Q: The target is von Willebrand factor A domain-containing protein 5A from Otophysi, possibly just one domain of it: MDPLLQLVSLLQLVSLQKASGCWELNASLAAVFGKTESEVANHRPAQVDGSVWATVLALIWLYACRSDDQVEWQFVAMKAASWIRSQKPEGLSQCVSDGNVLLGGQVTEGMLGI
The starting binder is an antibody Fv, numbered sequentially along each chain: VH: QVQLQESGPGLVKPSETLSLTCTVSGGPNPFLFRYWGWIRQPPGKGLEWIGSIYYTGITNYNPSLKSRVTISVDTSKNQFSLKMNSMTAADTAVYYCARVPLPVLDDDGGIWDSLFAYWGQGTLVTVSS VL: QSALTQPPSVSGAPGQRVAISCTGSSANIGAGNYVHWYQQLPRTAPKLLIYGNEYRFSGVPDRFSGSQSGTSASLVITGLQPEDEADYFCQSFDSSLRSAVFGTGTKVTVL

Backbone model:
Amino acid sequence: MDPLLQLVSLLQLVSLQKASGCWELNASLAAVFGKTESEVANHRPAQVDGSVWATVLALIWLYACRSDDQVEWQFVAMKAASWIRSQKPEGLSQCVSDGNVLLGGQVTEGMLGI
Amino acid sequence: QVQLQESGPGLVKPSETLSLTCTVSGGPNPFLFRYWGWIRQPPGKGLEWIGSIYYTGITNYNPSLKSRVTISVDTSKNQFSLKMNSMTAADTAVYYCARVPLPVLDDDGGIWDSLFAYWGQGTLVTVSS
Amino acid sequence: QSALTQPPSVSGAPGQRVAISCTGSSANIGAGNYVHWYQQLPRTAPKLLIYGNEYRFSGVPDRFSGSQSGTSASLVITGLQPEDEADYFCQSFDSSLRSAVFGTGTKVTVL
Repeated sequence: MDPLLQLVSLLQLVSLQKASGCWELNASLAAVFGKTESEVANHRPAQVDGSVWATVLALIWLYACRSDDQVEWQFVAMKAASWIRSQKPEGLSQCVSDGNVLLGGQVTEGMLGI
Repeated sequence: QVQLQESGPGLVKPSETLSLTCTVSGGPNPFLFRYWGWIRQPPGKGLEWIGSIYYTGITNYNPSLKSRVTISVDTSKNQFSLKMNSMTAADTAVYYCARVPLPVLDDDGGIWDSLFAYWGQGTLVTVSS
Repeated sequence: QSALTQPPSVSGAPGQRVAISCTGSSANIGAGNYVHWYQQLPRTAPKLLIYGNEYRFSGVPDRFSGSQSGTSASLVITGLQPEDEADYFCQSFDSSLRSAVFGTGTKVTVL
């Protein structure tokens, strides 16, 4: 993988994170995953909030696709996980399962800290 | 893998200015979107953070050293530098440069939670007549 | 407070467990700021060992672990090896000083 392209994708993800720790579901975030906004939105489980979905996807992408540079983004991931826990979301297991399918990951809720 | 290398004089006279440079290498554009730090260690003693700089030039300094320290970047050379005025024998130390991970976006989180993941080998600076 | 407090030295025989404490204040560790640990072998630069209280840096053996509680943190080495003989420093961020602050350092001796 091109090291510059790899750096740009990670930096873009980090720049999109809200101060609260979450991400919003939009085209910019979907582009980090190599997806369109429609692809990401259409895979969202029923009754899962859009911000919870986006934030779970960002975590899956970090842990599944960026494990080699984990020290760079660990704190970003911890803030996101803390935000998800504060939301007390329903359907979190489904959210992680569907996010793995969309992104080609095999991460667990335990690995994500949620 | 990023690599950092300190360079500069090993001997500085009292009252003079220390000038050190850290050269960063390893992969394309190793310098972009990073915070960089200077840390020192007097012989046989502990570690002291001097200051940090973002690749854009934004700095943060140890308040006890701030009045005599300037950190700067030269992005075209993948370098950042330390200048420290009014050197005394108490400033004799090994000086290290280091890389900080990507910042977390909040009021102070990314700048203030400084994690030094990669270090240079260090350069000894002796302050002596 | 410009430094976190560590014991000056600890020792253990090969295969044993040693623990290194790192005591801070409400302005740093007690403010919820992370603790990092560095290993410094003789005449070498520090190397990152543990970050974010408990995460091992790449290549660090499982026998190293970290934890945090209240205003303090701990580094534990199990199965002590001769190559673990080094100086160990904790580090956190002090919110009142807006500064990185290091611990006083602990020399680990393998008997």
Where do they meet?

A: On a mostly helical surface. All structures and outcomes here are computed, not measured. Target E72 forms salt bridges with heavy-chain R34 and R99, and target K79 with heavy-chain D106. Heavy-chain CDR-H1 reaches target P3 and L11, while CDR-H3 covers target L10, L11, V71, F75 and V76. Light-chain aromatics line target V71, Q74, F75 and M78.

Q: What happens with heavy-chain R99L + light-chain Y51N?

A: The calculation strongly disfavors this candidate and cannot place it reliably. Leucine cannot keep heavy-chain R99's salt bridge to target E72, and asparagine lacks the ring that framework residue light-chain Y51 lays against target V71 and Q74. Either loss could matter.

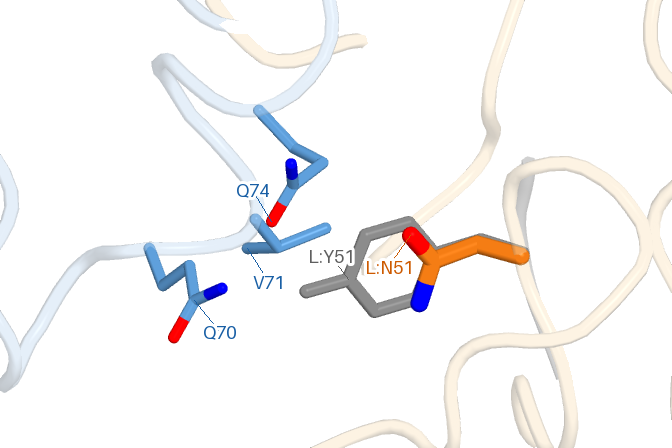
Light-chain Y51N, overlaid on the parent's pose, with the old side chain gray, the new one orange and target Q70, V71 and Q74 blue. Dashes in these pictures mark polar contacts in a single prediction; the text follows the consensus of the predictions, so the two can differ.

Q: And heavy-chain R34T + V104A + light-chain Y51K?

A: It comes out far behind in the prediction, without a dependable pose. Threonine removes heavy-chain R34's charge beside target E72, and alanine offers less surface than heavy-chain V104 to target F75 and V76. Light-chain Y51 again loses its ring.

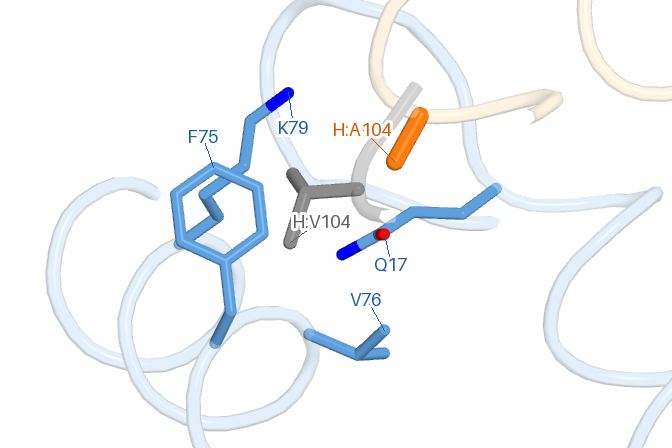
Heavy-chain V104A, with target Q17, F75, V76 and K79.

Q: What about heavy-chain R99I + P103S + V104Q?

A: The modelled interaction gets stronger, and this becomes the parent sequence. The pose shifts. Heavy-chain Q104 trades valine's nonpolar contacts for a hydrogen bond to the backbone of target V14. Heavy-chain S103 meets target F75, where proline only grazed target V14 and V76. Heavy-chain I99 gives up the salt bridge, which is evidently dispensable here. In CDR-H1, heavy-chain P28 moves from target P3 to L7, and heavy-chain N29 and F33 gain target L11 and V14, respectively.

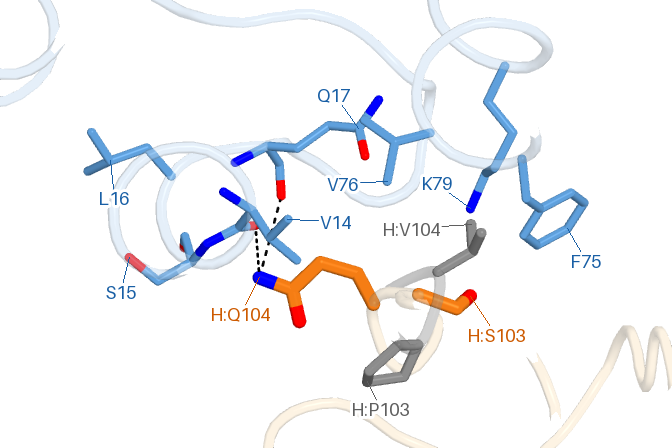
Heavy-chain V104Q and P103S, with target V14, S15, L16, Q17, F75, V76 and K79.

Q: How does heavy-chain P28R + light-chain R56T + S58T fare?

A: It comes out about level in the prediction, so the parent sequence stays. Heavy-chain R28 touches target P3 instead of L7, apparently an even exchange. Neither light-chain position, both in CDR-L2, engages the target consistently before or after.

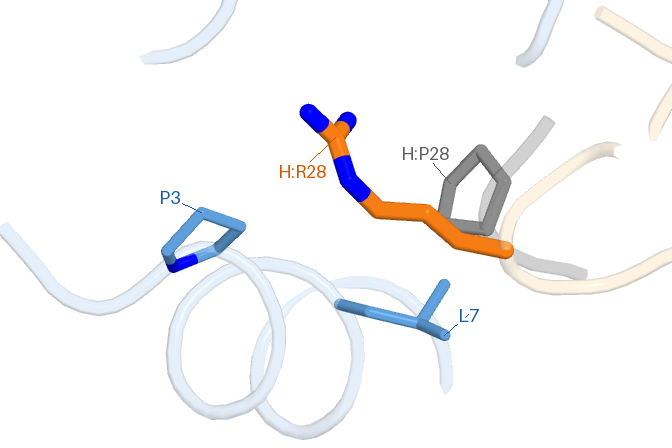
Heavy-chain P28R, with target P3 and L7.

Q: And heavy-chain S103K + Q104M + L105M, all in CDR-H3?

A: The calculation disfavors it. Heavy-chain M104 still touches target V14, but lacks glutamine's amide for the backbone hydrogen bond, a plausible cost. Heavy-chain K103 stays against target F75, while heavy-chain M105 loses leucine's faint contact with target A19.

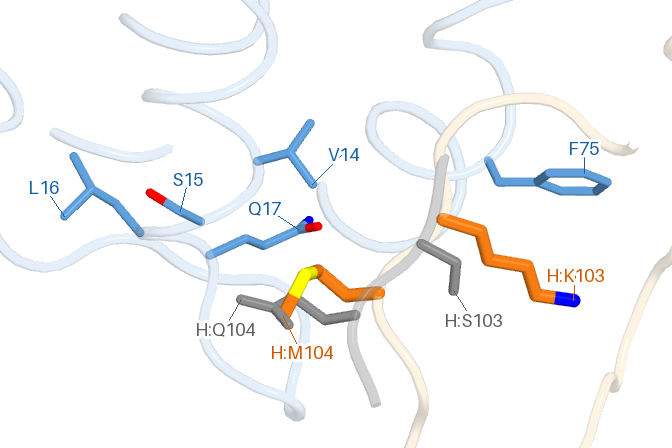
Heavy-chain Q104M and S103K, with target V14, S15, L16, Q17 and F75.

Q: What does heavy-chain F33A + light-chain F57S do?

A: The modelled interaction gets much weaker. Heavy-chain F33 covers target V14 and S15, whereas alanine only brushes target L11. Serine gives up light-chain F57's contact with target V71. Removing these rings probably uncovers nonpolar surface on both sides of the site.

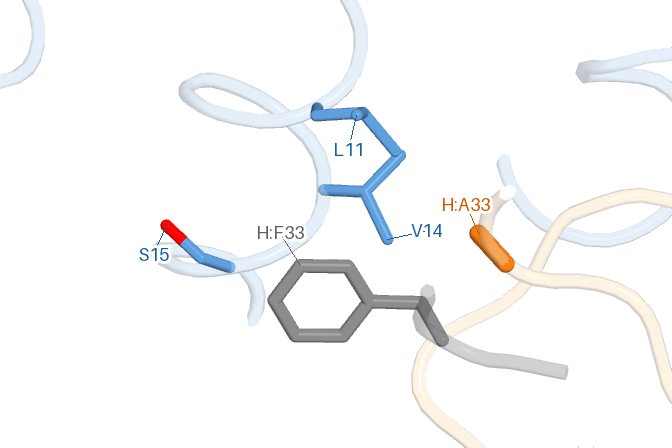
Heavy-chain F33A, with target L11, V14 and S15.

Q: What about heavy-chain P28L + D106S?

A: This candidate comes out ahead in the prediction and becomes the parent sequence. Heavy-chain L28 spans target P3 and L7, where proline reaches only L7, so a longer nonpolar side chain may suit this helix. Heavy-chain position 106 stays marginal, grazing target K79 instead of A19, while heavy-chain D107 settles against target A19.

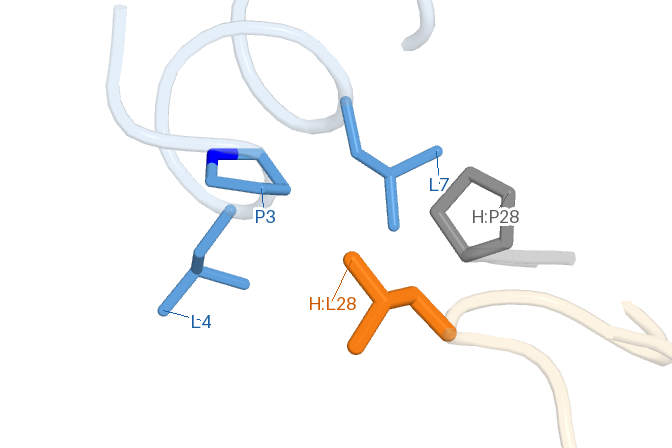
Heavy-chain P28L, with target P3, L4 and L7.

Q: And heavy-chain D107F + L115Y + Y118N?

A: It is strongly disfavored by the calculation, which finds no trustworthy pose. In the parent sequence, heavy-chain D107 touches target A19, heavy-chain L115 rests on target F75, and heavy-chain Y118 hydrogen-bonds to target E72. The new rings might crowd their neighbors, and asparagine may be too short for that bond.

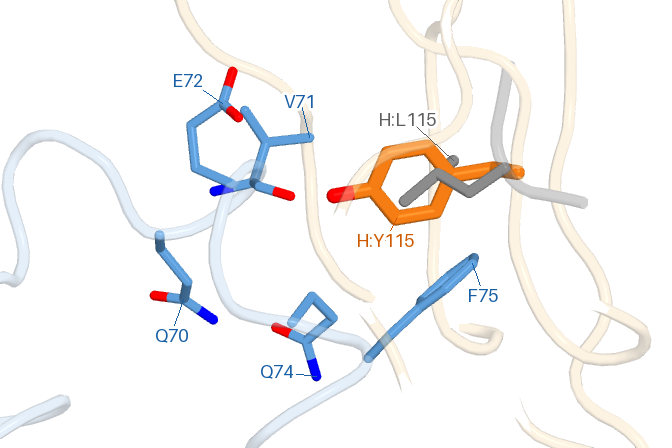
Heavy-chain L115Y, overlaid on the parent's pose, with target Q70, V71, E72, Q74 and F75.

Q: How does heavy-chain D113L + L115Q do?

A: It falls behind in the prediction. Both CDR-H3 positions still touch target F75, and hydrogen bonds even appear elsewhere, so the contacts do not explain the result. Losing the negative charge, or putting a polar amide against the target's ring, may be responsible.

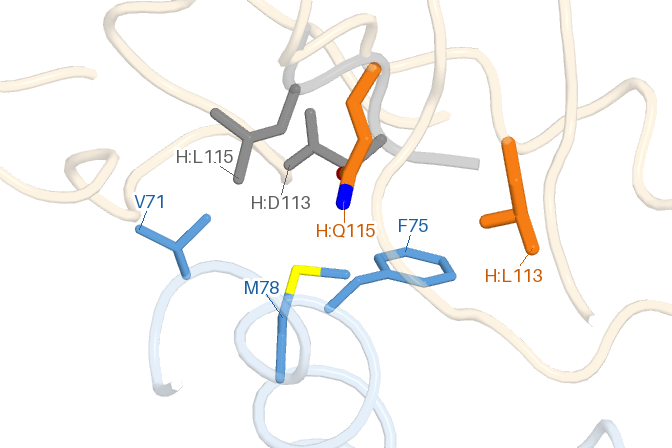
Heavy-chain L115Q and D113L, with target V71, F75 and M78.

Q: What about heavy-chain L28V + F33M + light-chain H36K?

A: The modelled interaction weakens. The shorter heavy-chain V28 keeps target L7 but loses P3, and light-chain K36 loses histidine's slight contact with target F75. Heavy-chain M33 retains target V14 and S15 and adds L11, yet heavy-chain Q104's hydrogen bond to target V14 disappears. Touching more residues need not mean a better fit.

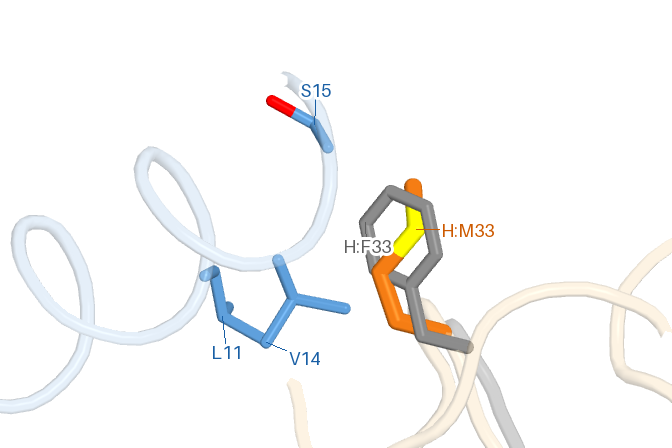
Heavy-chain F33M, with target L11, V14 and S15.

Q: And heavy-chain F33G + I58T + D113L?

A: The calculation disfavors this candidate, and its pose shifts. Without a side chain, heavy-chain G33 leaves target V14 and S15, and heavy-chain L113 loses aspartate's contact with target F75. Either could loosen the fit. Heavy-chain position 58, in CDR-H2, has no lasting target contact with either side chain.

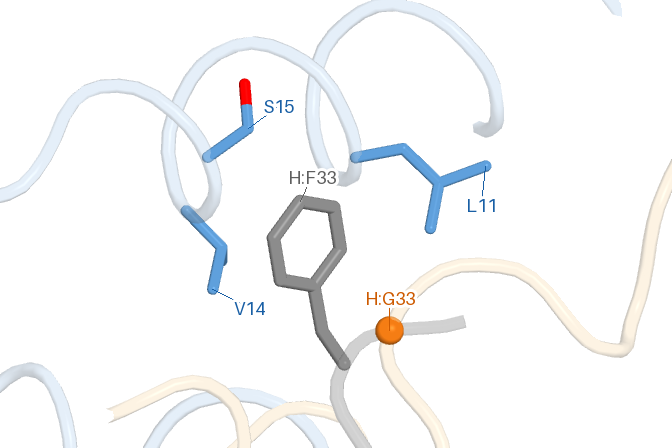
Heavy-chain F33G, with target L11, V14 and S15.

Q: What happens with heavy-chain R34T + D113E + light-chain F57Y?

A: It comes out well behind in the prediction. The conservative changes keep their partners: heavy-chain E113 touches target F75, and light-chain Y57 touches target V71. Heavy-chain T34 loses the salt bridge to target E72. That is the likeliest cause, since the earlier candidate with this change also fares badly, though neither isolates it.

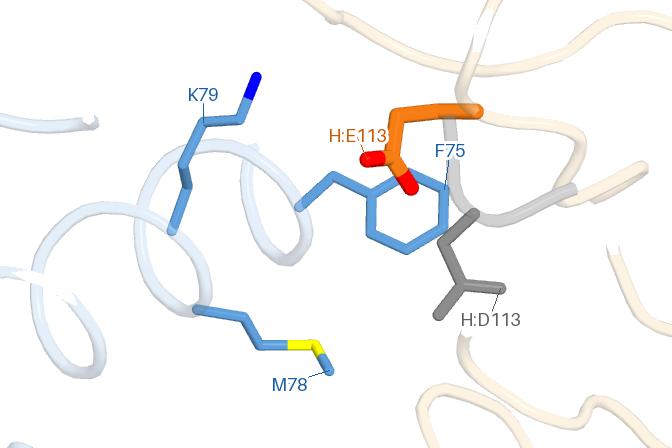
Heavy-chain D113E, with target F75, M78 and K79.

Q: And heavy-chain P101E + Q104R + W112D, in CDR-H3?

A: The modelled interaction gets far weaker, and the pose moves. Heavy-chain P101 sits against target V71 and E72; glutamate instead hydrogen-bonds to the backbone of target Q74 and F75, bringing negative charge near the acidic target E72. Heavy-chain Q104 bonds to the backbone of target V14 and Q17, but arginine keeps only Q17. Heavy-chain D112 loses tryptophan's contact with target K79, despite its complementary charge.

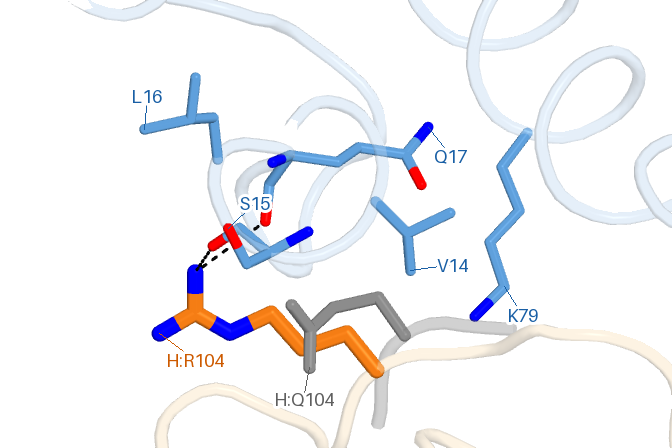
Heavy-chain Q104R, with target V14, S15, L16, Q17 and K79.

Q: What about heavy-chain T56S + Q104F + W112D?

A: The calculation heavily disfavors it and leaves its placement uncertain. Phenylalanine cannot make heavy-chain Q104's side-chain hydrogen bonds, and heavy-chain W112's broad contact surface for target K79 is removed again. These seem likelier causes than the change at heavy-chain T56, which makes no consistent target contact.

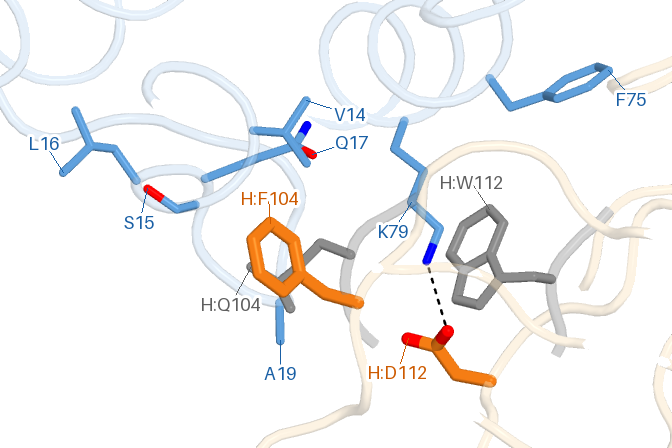
Heavy-chain Q104F and W112D, with target V14, S15, L16, Q17, A19, F75 and K79.

Q: How does heavy-chain L28Y + V100A + light-chain H36G fare?

A: It is favored by the calculation and becomes the parent sequence. Heavy-chain Y28 keeps target P3 and L7. Heavy-chain V100 and the lightly touching light-chain H36 both shrink away from target F75, which now meets heavy-chain P101 and light-chain L48. Heavy-chain D113 moves from target F75 to K79, forming a salt bridge. The smaller residues may let the target's ring seat better, though no single change can take the credit.

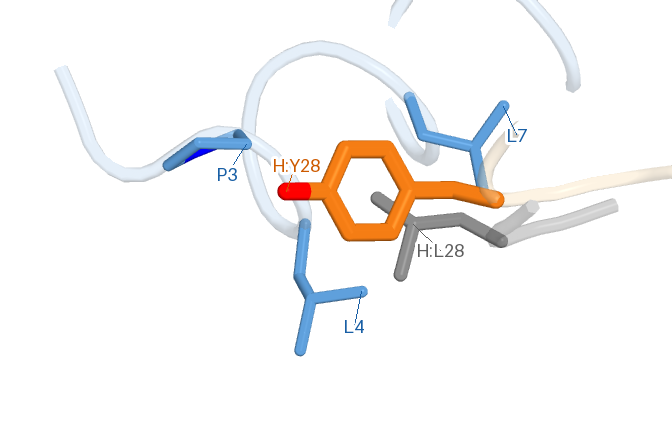
Heavy-chain L28Y, with target P3, L4 and L7.

Q: And heavy-chain L102Y + S106R + D113S?

A: It drops far behind in the prediction, with no reliable pose. Heavy-chain L102 nestles among target L10, L11, V14 and E72, making a main-chain hydrogen bond with E72, and tyrosine may be too bulky there. Serine removes heavy-chain D113's salt bridge to target K79. Heavy-chain R106 adds positive charge where serine merely skims target A19.

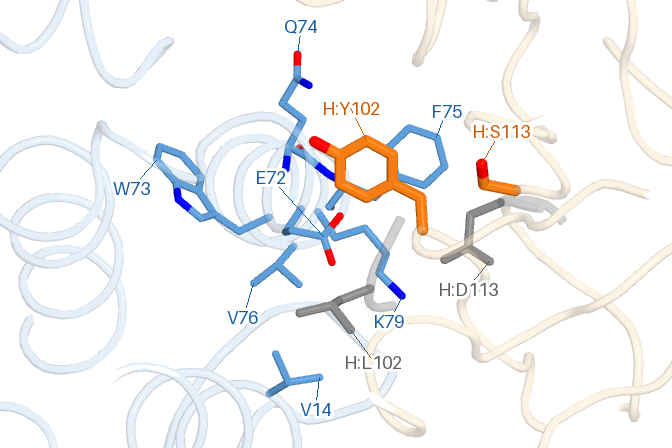
Heavy-chain L102Y and D113S, overlaid on the parent's pose, with target V14, E72, W73, Q74, F75, V76 and K79.

Q: Which design is best overall?

A: The current parent sequence, which comes out far ahead of the start in the prediction and has a confidently modelled interface. It carries heavy-chain P28Y + R99I + V100A + P103S + V104Q + D106S + light-chain H36G.
Its sequence is: VH: QVQLQESGPGLVKPSETLSLTCTVSGGYNPFLFRYWGWIRQPPGKGLEWIGSIYYTGITNYNPSLKSRVTISVDTSKNQFSLKMNSMTAADTAVYYCAIAPLSQLSDDGGIWDSLFAYWGQGTLVTVSS VL: QSALTQPPSVSGAPGQRVAISCTGSSANIGAGNYVGWYQQLPRTAPKLLIYGNEYRFSGVPDRFSGSQSGTSASLVITGLQPEDEADYFCQSFDSSLRSAVFGTGTKVTVL

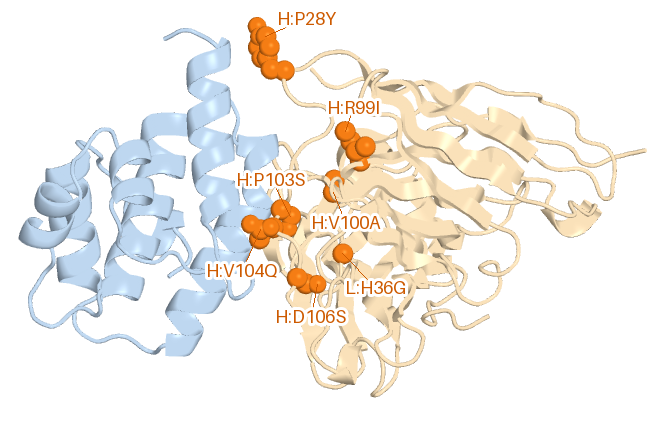
The whole final complex, with the target pale blue, the binder pale orange and side chains that differ from the start as orange spheres.

Q: What does this target want from a binder?

A: The predictions favor nonpolar cover for its helices: a sizeable residue such as tyrosine or leucine at heavy-chain 28 over target P3 and L7, heavy-chain F33 over target V14 and S15, and heavy-chain L102 among target L10, L11 and V14. Around target F75 they favor heavy-chain P101 and L115 and light-chain L48 and Y51, with room left at heavy-chain 100 and light-chain 36. Light-chain F57 covers target V71 and Q74.

They also favor specific polar partners: heavy-chain R34 and Y118 for target E72, heavy-chain D113 and S103 for target K79, and heavy-chain Q104 for the backbone of target V14 and Q17.

They argue against removing the rings at heavy-chain F33 and W112 or light-chain Y51, losing heavy-chain R34's charge, replacing heavy-chain Q104 or D113, or enlarging heavy-chain L102. Because the changes come in groups, each of these preferences remains an inference.